# Shaping a minibinder against a putative quinol monooxygenase

The starting design is an 83-residue minibinder that lays its first strand alongside a strand of its target, a putative quinol monooxygenase from Ornithinimicrobium.

Target: MFIVRVAARAKDGAQEQFLQVLREQIEEVPRRYPLCHTYRACVDAVDPQAVLVYEVWVSREAYVEFSRSDYVAQVMSQLSPLMSEQDAAFYEAEPAELPLA

Starting design: EKYFVVDLPYPMKYRYRVKVNGKEVVVKVRVTKDDDGEYIARVELPPLSEEELEELLEELDLFNDPVIDIIKKYVKELLEERQ

Predicted starting complex, target first:
């Protein structure tokens, strides 16, 4: 599994528009890209301008195909003007085995 | 660190956390508007060996992003300076 974590901060006065663009992506990304297992956006409990975007992809290659698409380029053209900060992190991971079956 | 004139007309702070040879490398980019109205990107990297710079460049090539293109340009310049 390939995990993408994006911590973003909306500009003052732009939070609602920023979240609106993200809400469209939550449904659309898994529909367009079936190898996307999870695409969620979570608002921080303390800072309403902070949003965590959490993505789980079947593979690194599946994410790379998505990241290079014209679709993502268009989405980022809408998001970038509404953001003040972006902190992106990438992980390769497997589901952990629980202790004591 | 290095400064670039950019076509990113949005003041913004970027952090990219990339695994390079088993360790986390954090690349920072800060876009600001100068007094002349131009957008300037400040790119900051931790100290990296030549091998680590080459690996970072390979990881960054996986993305299609204008900010990452600026980072790649800086990494290439650092590699050339070591020639």
């Amino acid at each position: 599994m390939f995990i993408v974590r994006v911590a973003a901060r909306a500009k003052d006065g732009a939070q609602e528009q920023f979240l609106q663009v993200l809400r469209e992506q939550i449904e659309e990304v898994p529909r367009r890209y079936p190898l996307c297992h999870t695409y969620r956006a979570c608002v921080d409990a303390v800072d309403p301008q902070a949003v965590l975007v959490y993505e789980v992809w079947v593979s690194r290659e599946a994410y790379v195909e998505f990241s290079r698409s014209d679709y993502v380029a268009q989405v980022m053209s809408q998001l970038s003007p509404l953001m003040s900060e972006q902190d992106a992190a990438f992980y390769e991971a497997e589901p952990a085995e629980l202790p004591l079956a | 660190e290095k400064y670039f004139v950019v076509d990113l007309p949005y003041p913004m702070k970027y952090r990219y956390r990339v695994k390079v040879n088993g360790k986390e490398v954090v690349v920072k980019v800060r876009v600001t508007k100068d007094d002349d109205g131009e957008y300037i990107a400040r790119v900051e990297l931790p100290p990296l060996s030549e091998e680590e710079l080459e690996e970072l460049l390979e990881e960054l090539d996986l993305f299609n992003d204008p900010v990452i293109d600026i980072i790649k340009k800086y990494v290439k310049e650092l590699l050339e300076e070591r020639q």

Binder K13, R15 and R17 form backbone hydrogen bonds along target S84, Q86 and A88. Nearby, the binder's first helix and the following loop meet target R60, Y63, R68 and F90.

All structures and outcomes here come from computation, not from measured binding. Each trial mutates the running best and is compared with it.

## K13→Y, R15→Q and L62→F

Q: What would you expect K13→Y, R15→Q and L62→F to do to binding strength?

A: Weaken it greatly, by prediction. Binder K13 and R15 pair with the target strand, and helix residue L62 lies against target R60. The variant cannot be placed reliably, and no single mutation can be blamed.

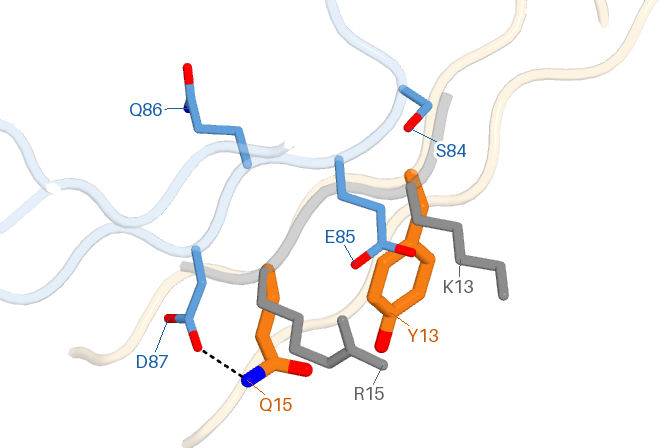
R15→Q and K13→Y near target S84 to D87, with old side chains gray, new ones orange and target residues blue. The close-ups each come from a single predicted structure, whose polar contacts are dashed; the discussion ignores those that don't recur across predictions.

## L62→I

Q: Is L62→I favourable or unfavourable for binding?

A: Neither; it looks neutral in the prediction. The side chain moves from target R60 to V64, and its backbone hydrogen bond from target R68 to S67. A similar hydrophobic residue apparently serves as well, and L62 stays.

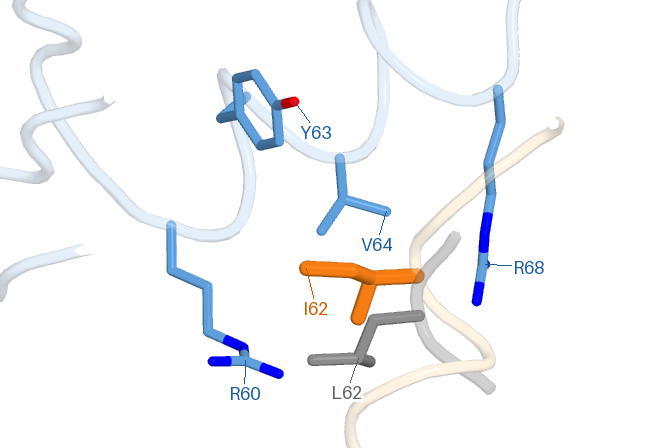
L62→I with target R60, Y63, V64 and R68.

## N64→P

Q: What follows from N64→P for target engagement?

A: Stronger predicted engagement, making this the running best. This loop position leaves target R68 for S67 and V72. Binder L62 gains target F2 and F90, and binder Y14 gains target Q86, although two backbone hydrogen bonds to target R68 and binder F63's contact with target Y63 disappear. Proline may hold the loop in a shape that improves hydrophobic contact.

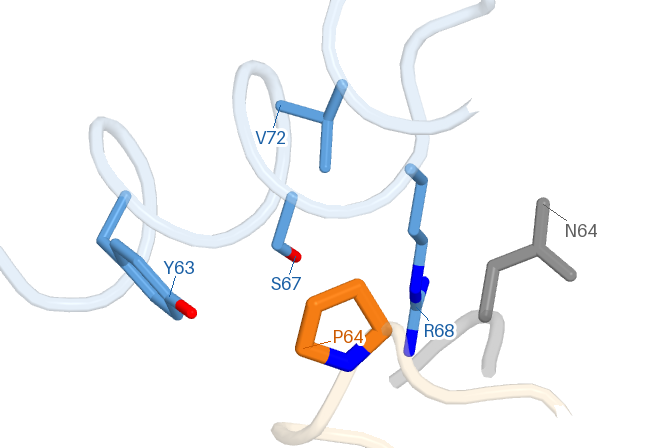
N64→P with target Y63, S67, R68 and V72.

## P11→G

Q: What does P11→G do to the strength of the complex?

A: It is predicted to weaken it. Both residues only graze the target around M83, but binder Y14 loses target Q86. Glycine may loosen the loop leading into the binder's pairing strand.

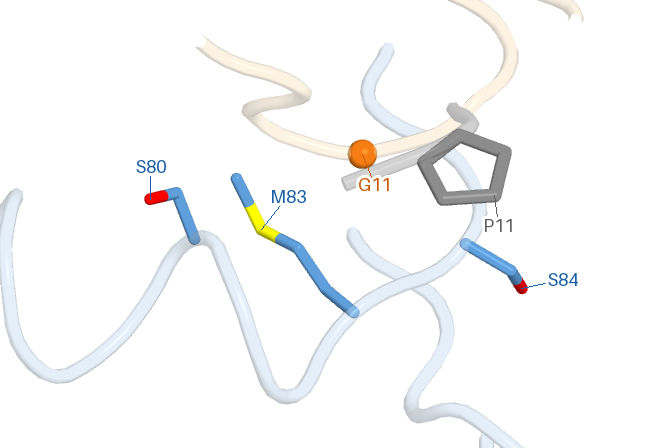
P11→G near target S80, M83 and S84, with the old binder laid onto the new pose.

## M12→I, R15→V and E59→D

Q: Gain, loss or no change from M12→I, R15→V and E59→D?

A: A predicted loss. In the strand, binder M12 spans target M83 to Q86, whereas isoleucine reaches only M83. Binder V15 keeps the strand pairing and D59 the salt bridge to target R60, but binder Y16 loses target Q86 and A88. The thinner contact may explain the loss, though no mutation is isolated.

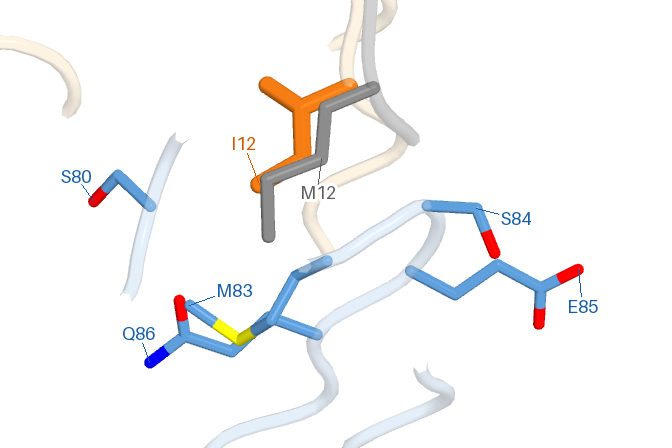
M12→I with target S80 and M83 to Q86.

## K13→A, E59→A and D61→E

Q: Suppose K13→A, E59→A and D61→E were present. Would this be a poorer binder?

A: Yes, a poorer one is predicted. Binder A13 keeps its backbone bonds but loses target E85, and A59 gives up the salt bridge to target R60. Binder position 61 skims target R68 either way. Either alanine could be costly, since each removes a charge from beside an opposite one.

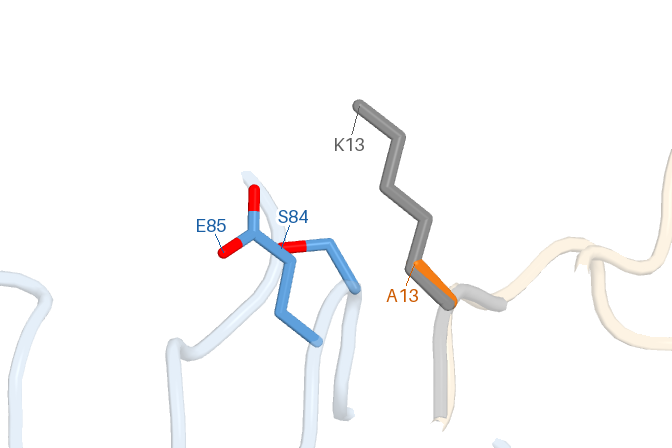
K13→A with target S84 and E85.

## E59→K

Q: What effect on binding, if any, would you expect from E59→K?

A: Probably weaker binding. The helix loses its salt bridge to target R60, and binder L62 loses target F2. Lysine makes no lasting contact, suggesting that this position wants a negative charge facing the arginine.

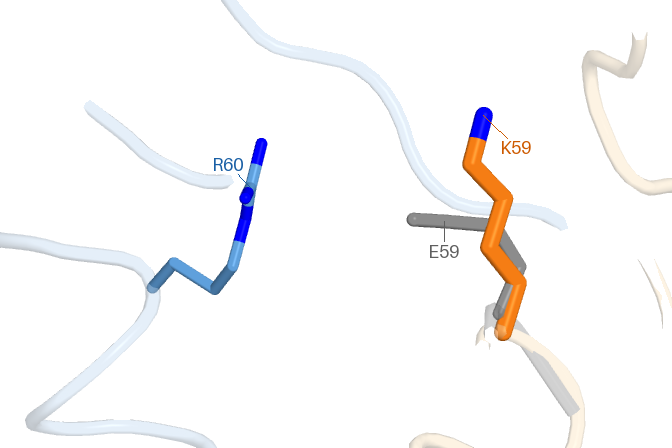
E59→K with target R60.

## L8→M

Q: Would you call L8→M favourable or unfavourable?

A: Neither, as modelled. This binder loop position makes no sustained target contact with either hydrophobic side chain, so L8 is retained.

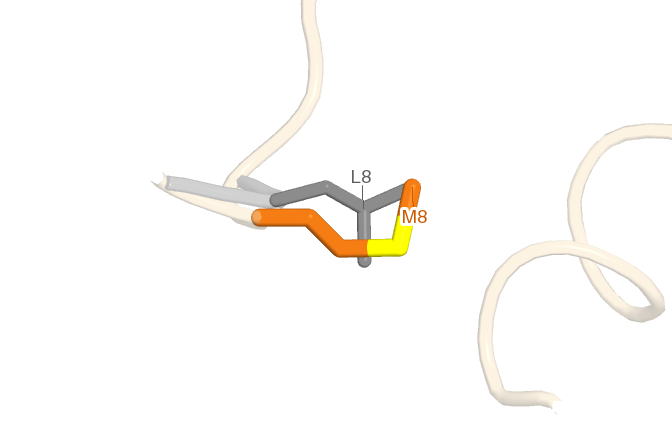
L8→M, with no target residue close enough to draw.

## Y16→T

Q: What consequence does Y16→T have for engagement?

A: Much weaker predicted engagement. From the pairing strand, binder Y16 hydrogen-bonds to target Q86 and rests against A88. With threonine, no dependable binding arrangement emerges. Its short side chain probably cannot replace the ring's surface or the hydroxyl's reach.

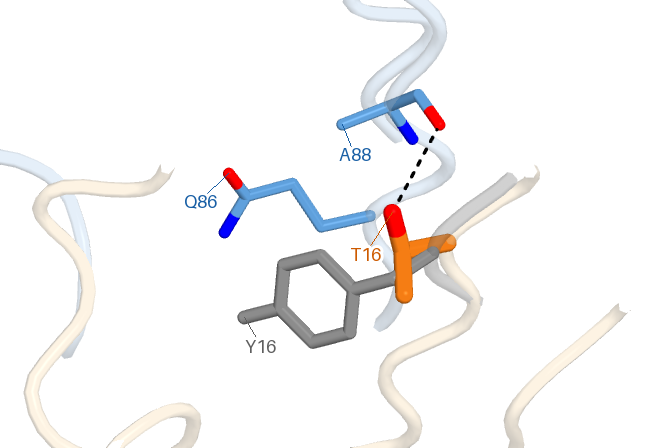
Y16→T with target Q86 and A88.

## Y16→F, R17→Y and E59→L

Q: What do Y16→F, R17→Y and E59→L do to the complex?

A: They weaken it greatly in the prediction, leaving its geometry uncertain. They remove the groups behind three polar links: binder Y16 to target Q86, binder R17 to target D87, and binder E59 to target R60. The hydroxyl's own importance therefore remains unresolved.

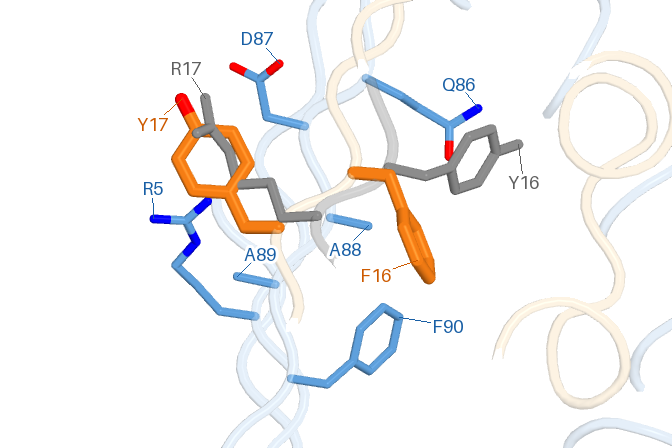
R17→Y and Y16→F with target R5 and Q86 to F90.

## Y14→M, F63→I and D65→P

Q: Do Y14→M, F63→I and D65→P bring gain, loss or no change?

A: A predicted gain, and all three enter the running best. Strand position 14 touches target Q86 more lightly. In the loop, position 63 gives up target A88 and F90, while position 65 trades a hydrogen bond to target Q86 for contact with R68. Binder P11 settles against target S80, M83 and E85 as binder Y10 withdraws from target S80 and P81. These exchanges neither explain the gain clearly nor credit one mutation.

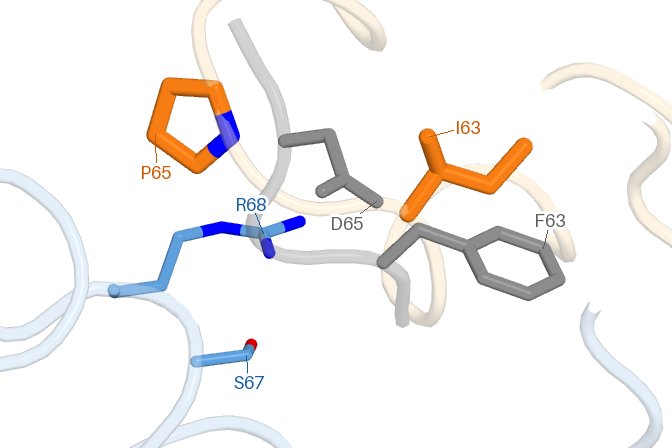
D65→P and F63→I near target S67 and R68, with the old binder laid onto the new pose.

## R17→Y, D61→V and P64→E

Q: With R17→Y, D61→V and P64→E, would this become a poorer binder?

A: Yes, far poorer by prediction. The binder loses salt bridges from R17 to target D87 and from D61 to target R68, along with P64's contact with target S67. It also shifts, with binder Y17 pairing with target F90 instead of A88. Lost charge pairs and a looser loop could both contribute.

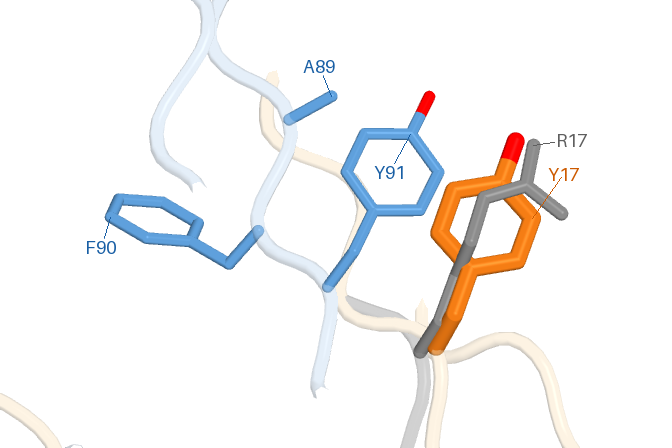
R17→Y near target A89, F90 and Y91, with the old binder laid onto the new pose.

## M12→L

Q: How would you expect M12→L to affect binding strength?

A: Probably strengthen it, and this becomes the running best. Binder M12 has a backbone bond to target S84, whereas leucine has no persistent contact. Binder P11 loses its contacts too, but Y10 regains target S80 and P81, and Y16 gains target F90. The benefit seems indirect, perhaps from reseating the strand.

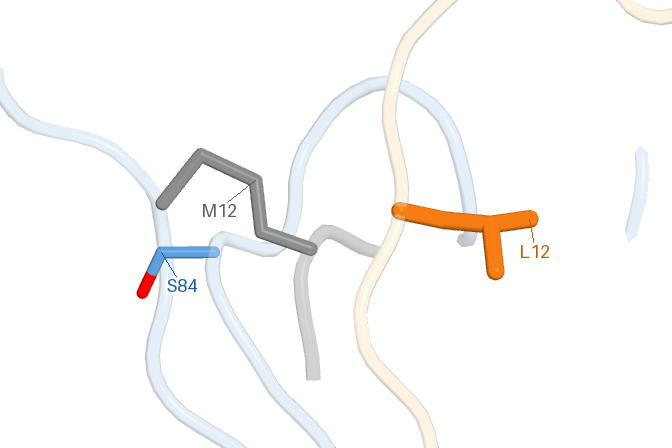
M12→L with target S84.

## D36→E

Q: Is D36→E favourable for binding, or unfavourable?

A: It is predicted to be neutral. Neither acidic residue engages the target from this binder loop, and D36 stays.

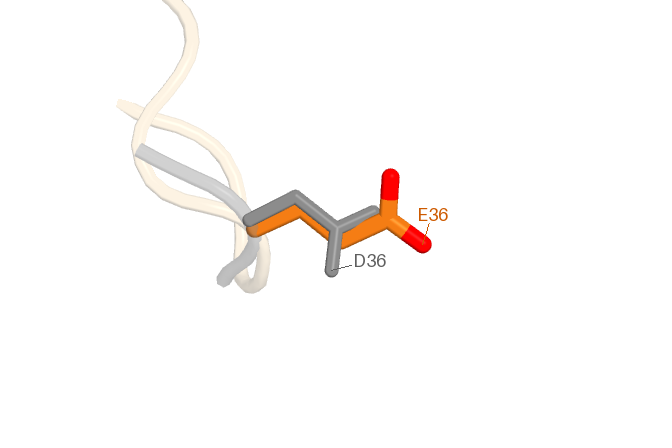
D36→E, with no target residue close enough to draw.

## D61→E

Q: What would you predict for engagement after D61→E?

A: Probably no change, so D61 stays. The helix residue keeps its contacts with target V64 and S67 and adds a salt bridge to target R60, while binder K72 is no longer near the like-charged target R68. The contacts do not explain why these apparent benefits bring no gain.

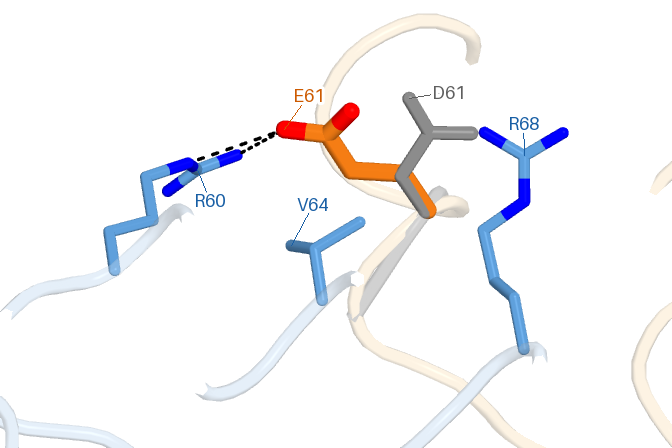
D61→E with target R60, V64 and R68.

## F4→Y

Q: What does F4→Y do to the strength of the complex?

A: Nothing notable is predicted. Neither ring holds a target contact from this binder loop, so F4 remains.

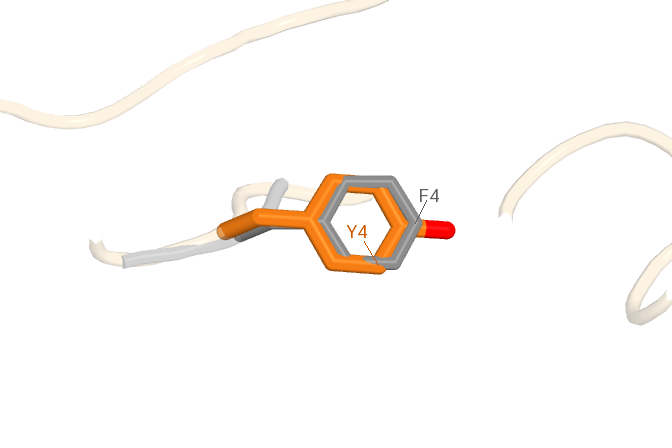
F4→Y, with no target residue close enough to draw.

## The final design

The overall best carries M12→L, Y14→M, F63→I, N64→P and D65→P. It is predicted to bind far better than the start, with a confidently modelled interface.

Final design: EKYFVVDLPYPLKMRYRVKVNGKEVVVKVRVTKDDDGEYIARVELPPLSEEELEELLEELDLIPPPVIDIIKKYVKELLEERQ

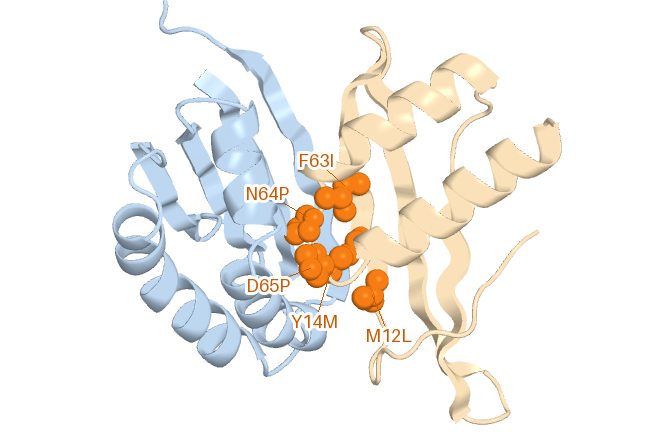
The final complex, with the target pale blue, the binder pale orange and side chains that differ from the start as orange spheres.

## What this target wants

The predictions favor a binder strand paired with target Q86 and A88, carrying positive side chains beside the target's acids: K13 by E85, and R15 and R17 by D87. These three are mutated only in combinations, so their separate worth is uncertain. The evidence is firmer for binder Y16, whose large, hydroxyl-bearing ring reaches target Q86, A88 and F90.

On the helix side, the predictions favor an acid at binder 59 facing target R60, a hydrophobic residue at 62 among target F2, Y63 and F90, and proline at 64. At the strand's start, they favor P11 and L12, which may help seat binder Y10 against target S80 and P81.

They argue against threonine at binder 16, lysine at 59, glycine at 11, and removing several polar links at once. Conservative swaps at binder 4, 8 and 36, outside the interface, offer no predicted benefit.